The surface this binder covers on its target, an EthD domain-containing protein from leotiomyceta, runs from the edge of a strand across a histidine-rich helical stretch to a neighboring helical patch. In the middle, an aspartate sits among nonpolar side chains.

The target sequence: MSEACIKLSFFFNKLPDVSYEHFYKHYGHVHADLTVGTKAFGQFNIQRYTQHHATPEMREKLRSIGMSVLDWDACSTLWVKSWEDAERFFGSPEYSKLADDCKHFMDTSNGIPCMAG

The starting design, a 67-residue minibinder: QEFEAETDSEESPEEAALRRELRRILAKAAEGEGITEEEALARAKRLAKENGLPEEYAYYYYRYFFN

Co-folded model of the target and the binder:
């Protein structure tokens, strides 16, 4: 069982002029690797990182059985041990570089809704 | 300790290992070890091409490490 962690989830869509194939490949392969495979995780004591690929196909399947469906293409979730760790990470050059990579696939024009708990 | 993302992506273990090698080549050059920035990018692109990975993976890792 993890010690008490704060979970941060971020919801977003692909850029309008990027295909779903490109979006999920870059997000799931390259961006995921940059997020966990560089120094950032150890440096900021990040415990876990997940990606939920909410594909249009799966969203349609949920609608077909009567579910109310969130209309987001993806959800990234991070686990941190303290709010201070989160503040250090999001204020860091390392986060800025990851945010720059997001410009290749992520639509941030209306912000990125997030929830924490 | 090596961290792994939990994703829904469909990538074979072999493809993932090669993609991570692209990252390692470019990260090492960015730390000033071994080959130059230009040599690292050329090597990463060649490795991707020779193994059927998108060459643009090399470009995205390059942009991350060398902006």

The binder lays its opening loop along the target's strand, points two arginines from helix 1 at target Asp33, and sets aromatic residues from helix 3 against the helical surface. Every structure and outcome here is a model's prediction, not a measurement. Each candidate introduces mutations into the incumbent, the best binder so far, and is compared with it.

## Candidate 1: Glu11

The first mutation is glutamate 11 to leucine, at a loop position resting against target His29. The score is essentially unchanged, so the starting design stays. Leu11 finds no lasting partner, and other contacts shuffle: binder Arg63 gains a salt bridge to target Asp101, while binder Arg19 loses its bridge to target Asp33. These changes may offset each other.

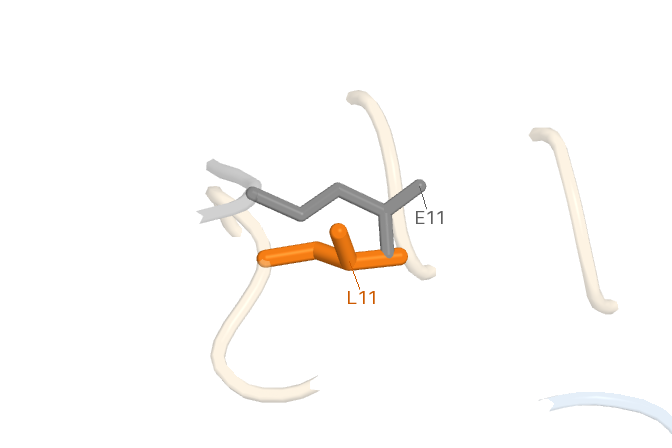
Glutamate 11 to leucine, with the old binder overlaid on the new pose, the old side chain gray and the new one orange; target residues, blue in close-ups, are too distant to appear here. Throughout, dashed lines are the polar contacts of just the one model drawn; the text follows the consensus of the predictions, so the two can differ.

## Candidate 2: Phe3

Phe3, in the binder's loop, lies against target Val36 and Phe41. Changing phenylalanine 3 to arginine gives a design predicted to bind more tightly, and it becomes the incumbent. Arg3 keeps both contacts, and binder Ala5 now reaches target Ala32. Arginine's long carbon stem can probably stand in for the ring while its charged tip tolerates water better.

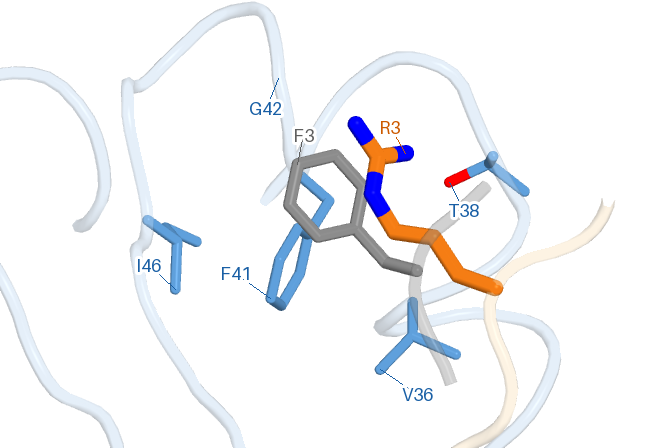
Phenylalanine 3 to arginine, near target Val36, Thr38 and Phe41.

## Candidate 3: Arg19

Next comes arginine 19 to glycine in helix 1. The arginine leans on target His29, hydrogen-bonds to its backbone and forms a salt bridge with target Asp33. The predicted effect is strongly negative. Gly19 only grazes Asp33. Losing the side chain likely removes an anchor, and glycine may also loosen the helix.

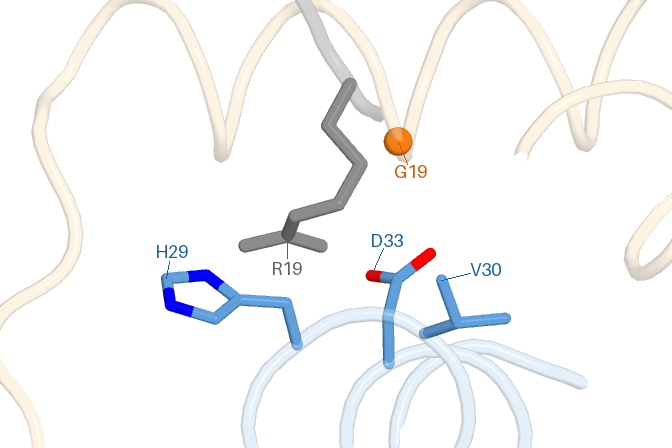
Arginine 19 to glycine, with target His29, Val30 and Asp33.

## Candidate 4: Tyr57

In the binder's helix 3, Tyr57 covers target His29 and Val30 and hydrogen-bonds to the histidine. With tyrosine 57 to glutamate, the design is far inferior by the score. The model cannot place this binder reliably, so there are no new contacts to read. A charged carboxylate is probably a poor substitute for a ring beside a valine.

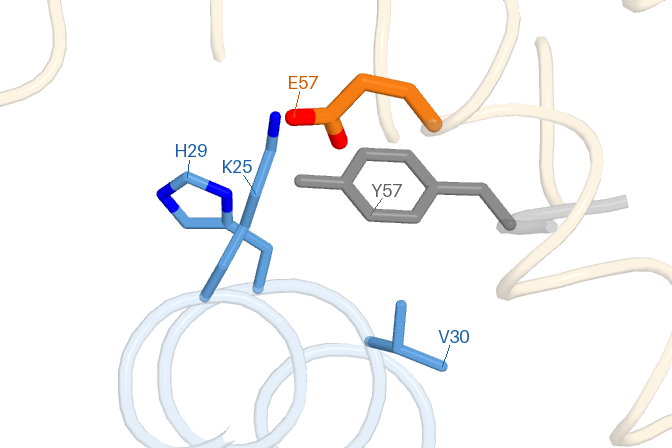
Tyrosine 57 to glutamate, beside target Lys25, His29 and Val30.

## Candidate 5: Arg23

Arginine 23 to asparagine replaces a helix 1 residue that forms a salt bridge with target Asp33 and a hydrogen bond to the backbone of target Gly37. This candidate is predicted to bind much more weakly. Asn23 hardly reaches Asp33, and several contacts along the binder's loop vanish. Asparagine is neutral and apparently too short for the job.

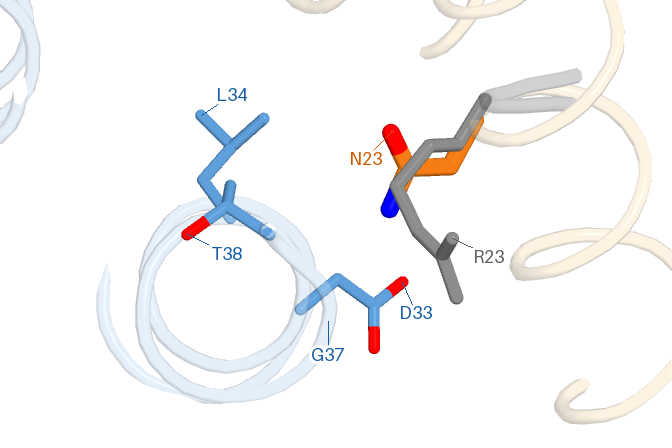
Arginine 23 to asparagine, with target Asp33, Leu34, Gly37 and Thr38.

## Candidate 6: Glu6, Tyr60 and Tyr61

Three mutations arrive together: glutamate 6 to phenylalanine, tyrosine 60 to tryptophan and tyrosine 61 to tryptophan. In the loop, Glu6 pairs with target Arg48 by charge and Gln51 by backbone. In helix 3, Tyr60 meets target His22, His26 and His104, while Tyr61 covers target Val30 and Leu34 and hydrogen-bonds to Asp33.

The result is far inferior by the score, with no dependable binding geometry. Crowding by the larger rings and loss of the salt bridge are both plausible, but their effects cannot be separated.

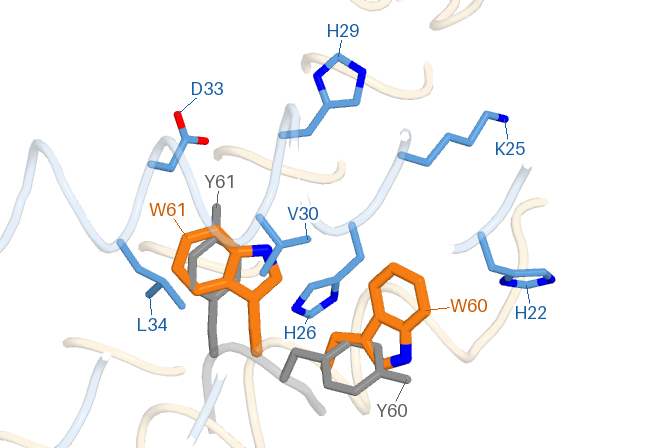
Tyrosines 60 and 61 to tryptophan, near target His22, His26, Val30, Asp33 and Leu34.

## Candidate 7: Tyr57

Tyrosine 57 to phenylalanine keeps the ring over target His29 and Val30 but removes the hydroxyl. The predicted effect is neutral, and the mutation is not kept. Phe57 gives up the hydrogen bond, holds both packing contacts and adds target Lys25. Set beside the glutamate result, this suggests that the ring matters more than the hydrogen bond.

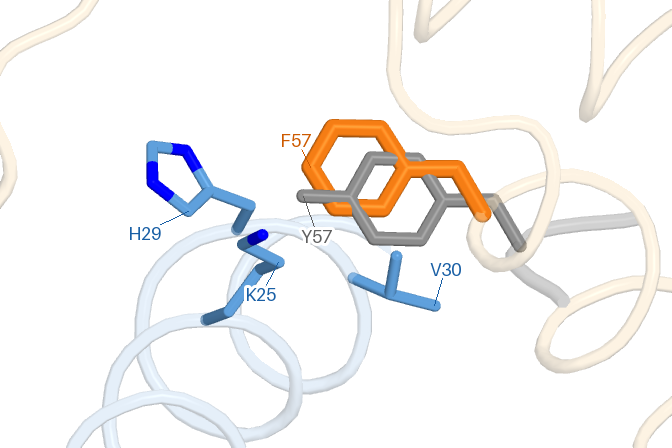
Tyrosine 57 to phenylalanine, with target Lys25, His29 and Val30.

## Candidate 8: Arg3, Arg19 and Tyr57

This candidate combines arginine 3 to tyrosine, arginine 19 to serine and tyrosine 57 to isoleucine. On the target, the first position touches Val36 and Phe41, the second His29 and Asp33, and the third His29 and Val30. Predicted binding is much weaker, and the binder's placement becomes uncertain. The earlier glycine result makes losing Arg19 a suspect, though the other mutations may contribute.

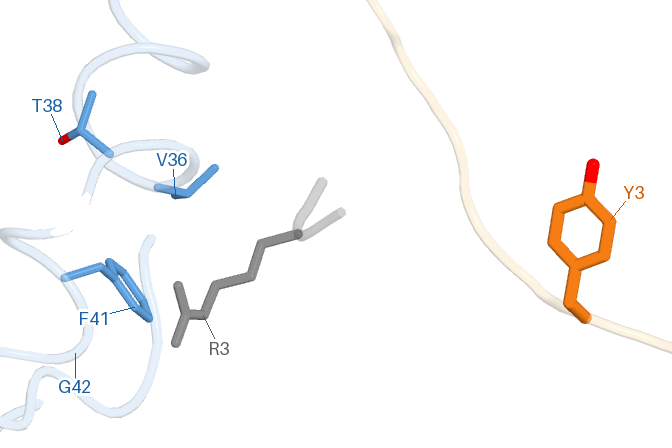
Arginine 3 to tyrosine, overlaid on the incumbent's pose near target Val36, Thr38 and Phe41.

## Candidate 9: Glu4, Thr7 and Tyr64

Here the mutations are glutamate 4 to tyrosine, threonine 7 to phenylalanine and tyrosine 64 to arginine. In the loop, Glu4 brushes target Val36 and Thr7 meets target Gln51; in helix 3, Tyr64 nestles among target Leu34, Lys97 and Leu98. The predicted effect is sharply negative, leaving no trustworthy complex. A positive charge between leucines and a lysine looks unfavorable, but that mutation is not tested alone.

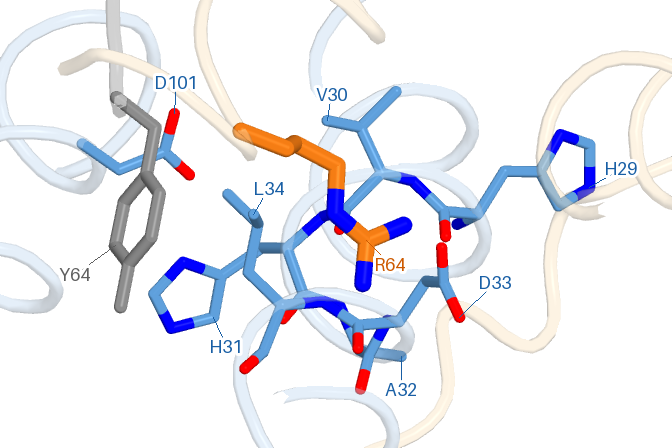
Tyrosine 64 to arginine, overlaid on the incumbent's pose, with target His29 through Leu34 and Asp101.

## Candidate 10: Tyr60

Tyrosine 60 to leucine changes the helix 3 residue facing target His22, His26 and His104. The design is superior by the score and takes over as incumbent. Leu60 keeps the first two histidines and trades His104 for target Val30. Binder Glu56 and Arg63 gain hydrogen bonds to target His22 and His104, respectively. The smaller side chain may fit the valine better while letting its polar neighbors approach.

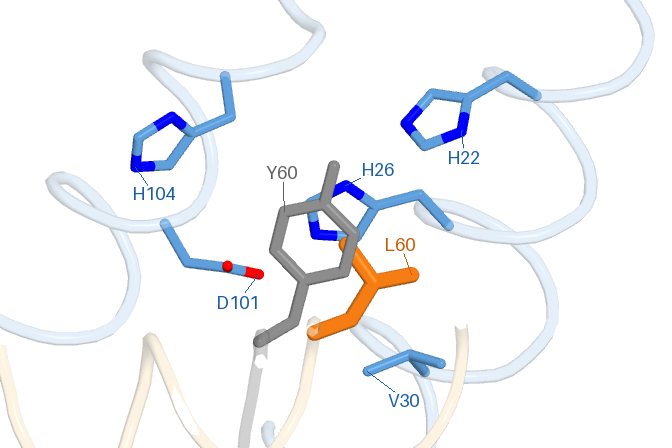
Tyrosine 60 to leucine, among target His22, His26, Val30 and His104.

## Candidate 11: Arg23

Arginine 23 to asparagine returns, now in the Leu60 incumbent, where the arginine still pairs with target Asp33 but no longer bonds to target Gly37. The candidate is far inferior by the score, and the model settles on no clear arrangement. The salt bridge, present in both backgrounds, is therefore the likelier source of this arginine's value.

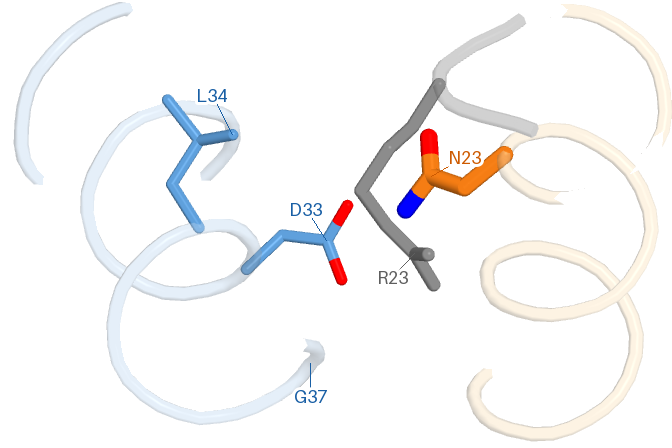
Arginine 23 to asparagine, overlaid on the incumbent's pose beside target Asp33, Leu34 and Gly37.

## Candidate 12: Arg19

Arginine 19 to serine, this time alone, replaces the side chain linking target His29 and Asp33. The design is predicted to bind far more weakly and cannot be positioned with confidence. Like glycine, serine lacks both the reach and the charge that this site seems to need.

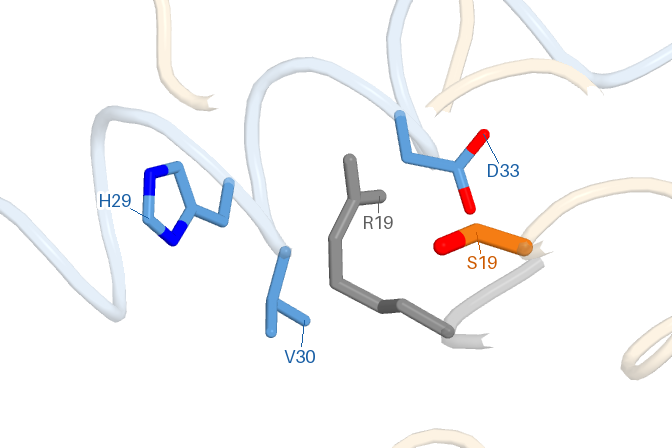
Arginine 19 to serine, overlaid on the incumbent's pose near target His29, Val30 and Asp33.

## Candidate 13: Ser9

In the incumbent's loop, Ser9 hydrogen-bonds to target His29. Serine 9 to alanine leaves the score about level and is not carried forward. Ala9 rests on target Gly28, while target His29 gains a hydrogen bond from binder Glu11 and loses one from binder Tyr57. The histidine seems able to swap these partners at little cost.

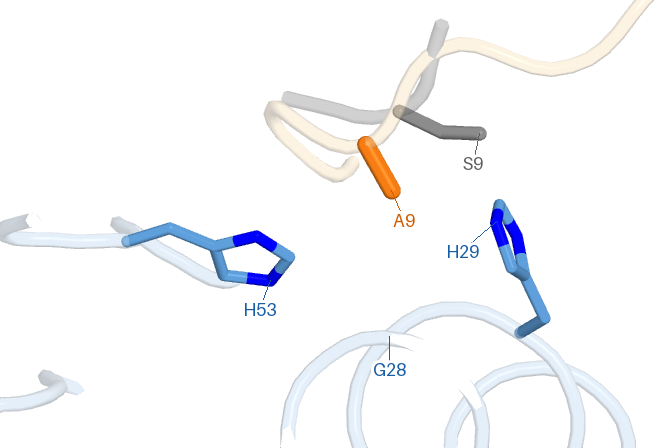
Serine 9 to alanine, with target Gly28, His29 and His53.

## Candidate 14: Asp8, Arg19 and Leu60

Aspartate 8 to proline joins arginine 19 to lysine and leucine 60 to isoleucine. The loop's Asp8 bonds to the backbone of target His53, Arg19 holds target His29 and Asp33, and Leu60 meets target His22, His26 and Val30. Together the mutations have a large negative predicted effect, with no reliable placement. Proline may distort the loop, lysine lacks arginine's forked bonding group, and isoleucine branches differently from leucine; any could be responsible.

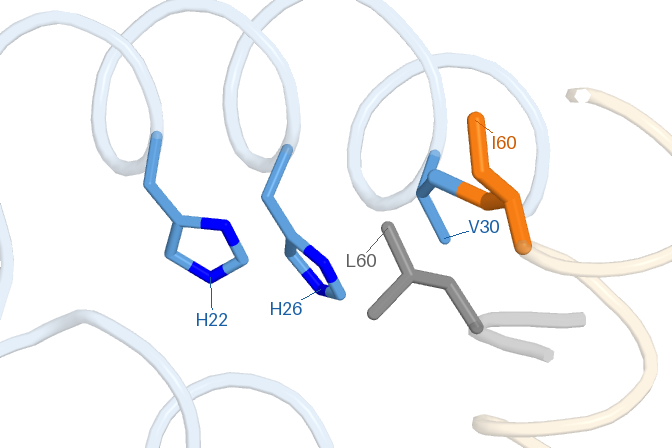
Leucine 60 to isoleucine, beside target His22, His26 and Val30.

## Candidate 15: Glu4

Glutamate 4 to lysine reverses the charge of a loop residue that skims target Val36. Predicted binding hardly changes, so the incumbent stands. Lys4 makes the same glancing contact, suggesting that charge matters little at this peripheral position.

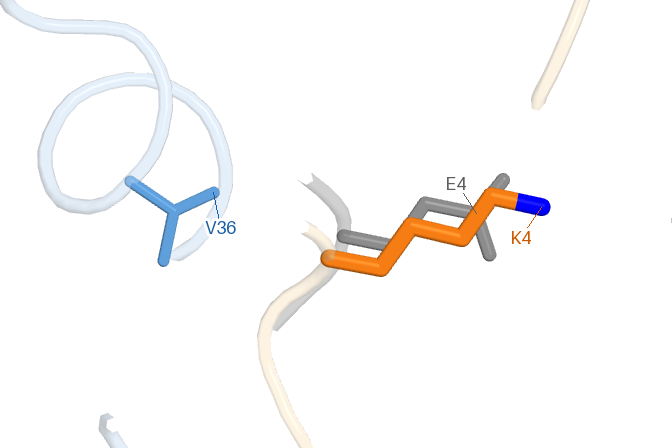
Glutamate 4 to lysine, near target Val36.

## Candidate 16: Phe65

Near the end of the binder's helix 3, Phe65 sits against target Leu34. Phenylalanine 65 to aspartate proves far inferior by the score, and the modelled complex is too uncertain to interpret. A short acid probably cannot replace the nonpolar packing, and it may also disturb the binder's own fold.

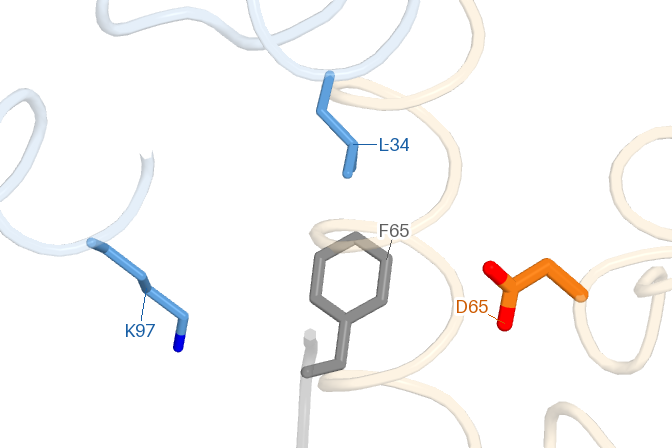
Phenylalanine 65 to aspartate, overlaid on the incumbent's pose with target Leu34 and Lys97.

## Candidate 17: Ala5, Asp8 and Glu56

The mutations are alanine 5 to serine, aspartate 8 to asparagine and glutamate 56 to histidine. Ala5 tucks against target Ala32, Val36 and Tyr49, while Asp8 and helix 3's Glu56 hydrogen-bond to target His53 and His22, respectively. This design is predicted to bind much more weakly.

The binder shifts: Ser5 only brushes target Gln51 and His53, Asn8 has no stable partner, and His56 scarcely meets target His22. The loop appears to slip along the strand, though no single mutation can be blamed.

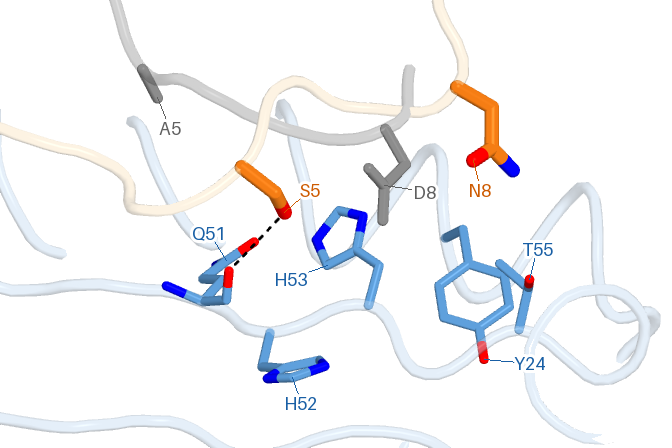
Alanine 5 to serine and aspartate 8 to asparagine, with the old binder overlaid on the new pose near target Gln51, His52 and His53.

## Candidate 18: Ser9, Glu55 and Ala58

Serine 9 to alanine now comes with glutamate 55 to leucine and alanine 58 to valine. Ser9 bonds to target His29, whereas the two helix 3 residues have no consistent target contact. The predicted effect is positive, making this the incumbent.

Ala9 lies against target Gly28 and His29, and binder Arg3 gains a hydrogen bond to the backbone of target Val36. Leu55 and Val58 remain off the interface. Because alanine alone is neutral, the gain probably involves one or both of them, perhaps through firmer packing within the binder. The contacts do not settle this.

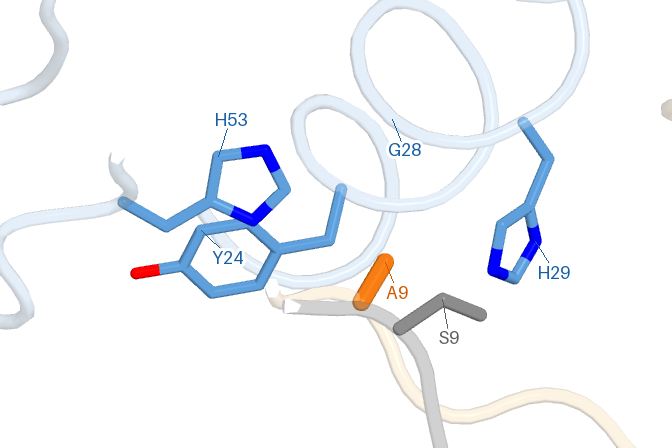
Serine 9 to alanine, near target Tyr24, Gly28, His29 and His53.

## What this target wants

Candidate 18 is the best design overall, far superior to the start by the score and with a confidently predicted interface. It carries Arg3, Ala9, Leu55, Val58 and Leu60.

Its sequence: QEREAETDAEESPEEAALRRELRRILAKAAEGEGITEEEALARAKRLAKENGLPLEYVYLYYRYFFN

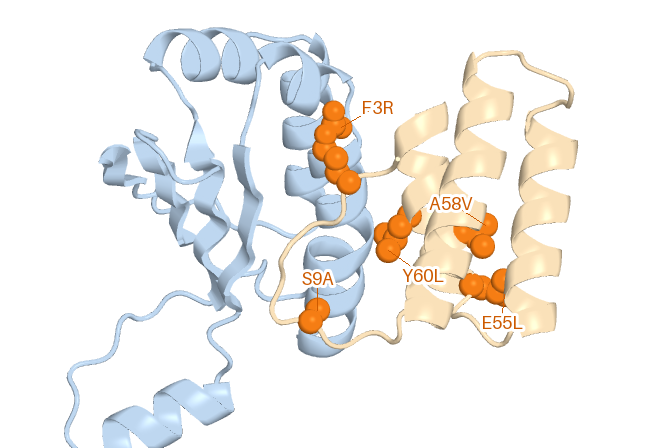
The final complex, with the target pale blue, the binder pale orange and side chains that differ from the start as orange spheres.

The predictions favor arginines at binder positions 19 and 23, both reaching target Asp33. Around them, they favor nonpolar cover from helix 3: an aromatic ring at 57 over target His29 and Val30, leucine rather than tyrosine at 60, and phenylalanine at 65 against target Leu34. Binder Tyr61 and Tyr64 extend this surface, though they are only mutated alongside other positions.

In the binder's loop, the favored design has arginine at 3, a small Ala5 against target Val36 and Tyr49, and Glu6 and Asp8 fastened along the target's strand. Binder positions 4, 9 and 11 each tolerate the single mutation tried, and nonpolar residues at 55 and 58 may help indirectly.

The predictions argue against short, neutral replacements for either central arginine and against acids at binder positions 57 or 65. More tentatively, they also disfavor adding several bulky rings at once or changing several established contacts together.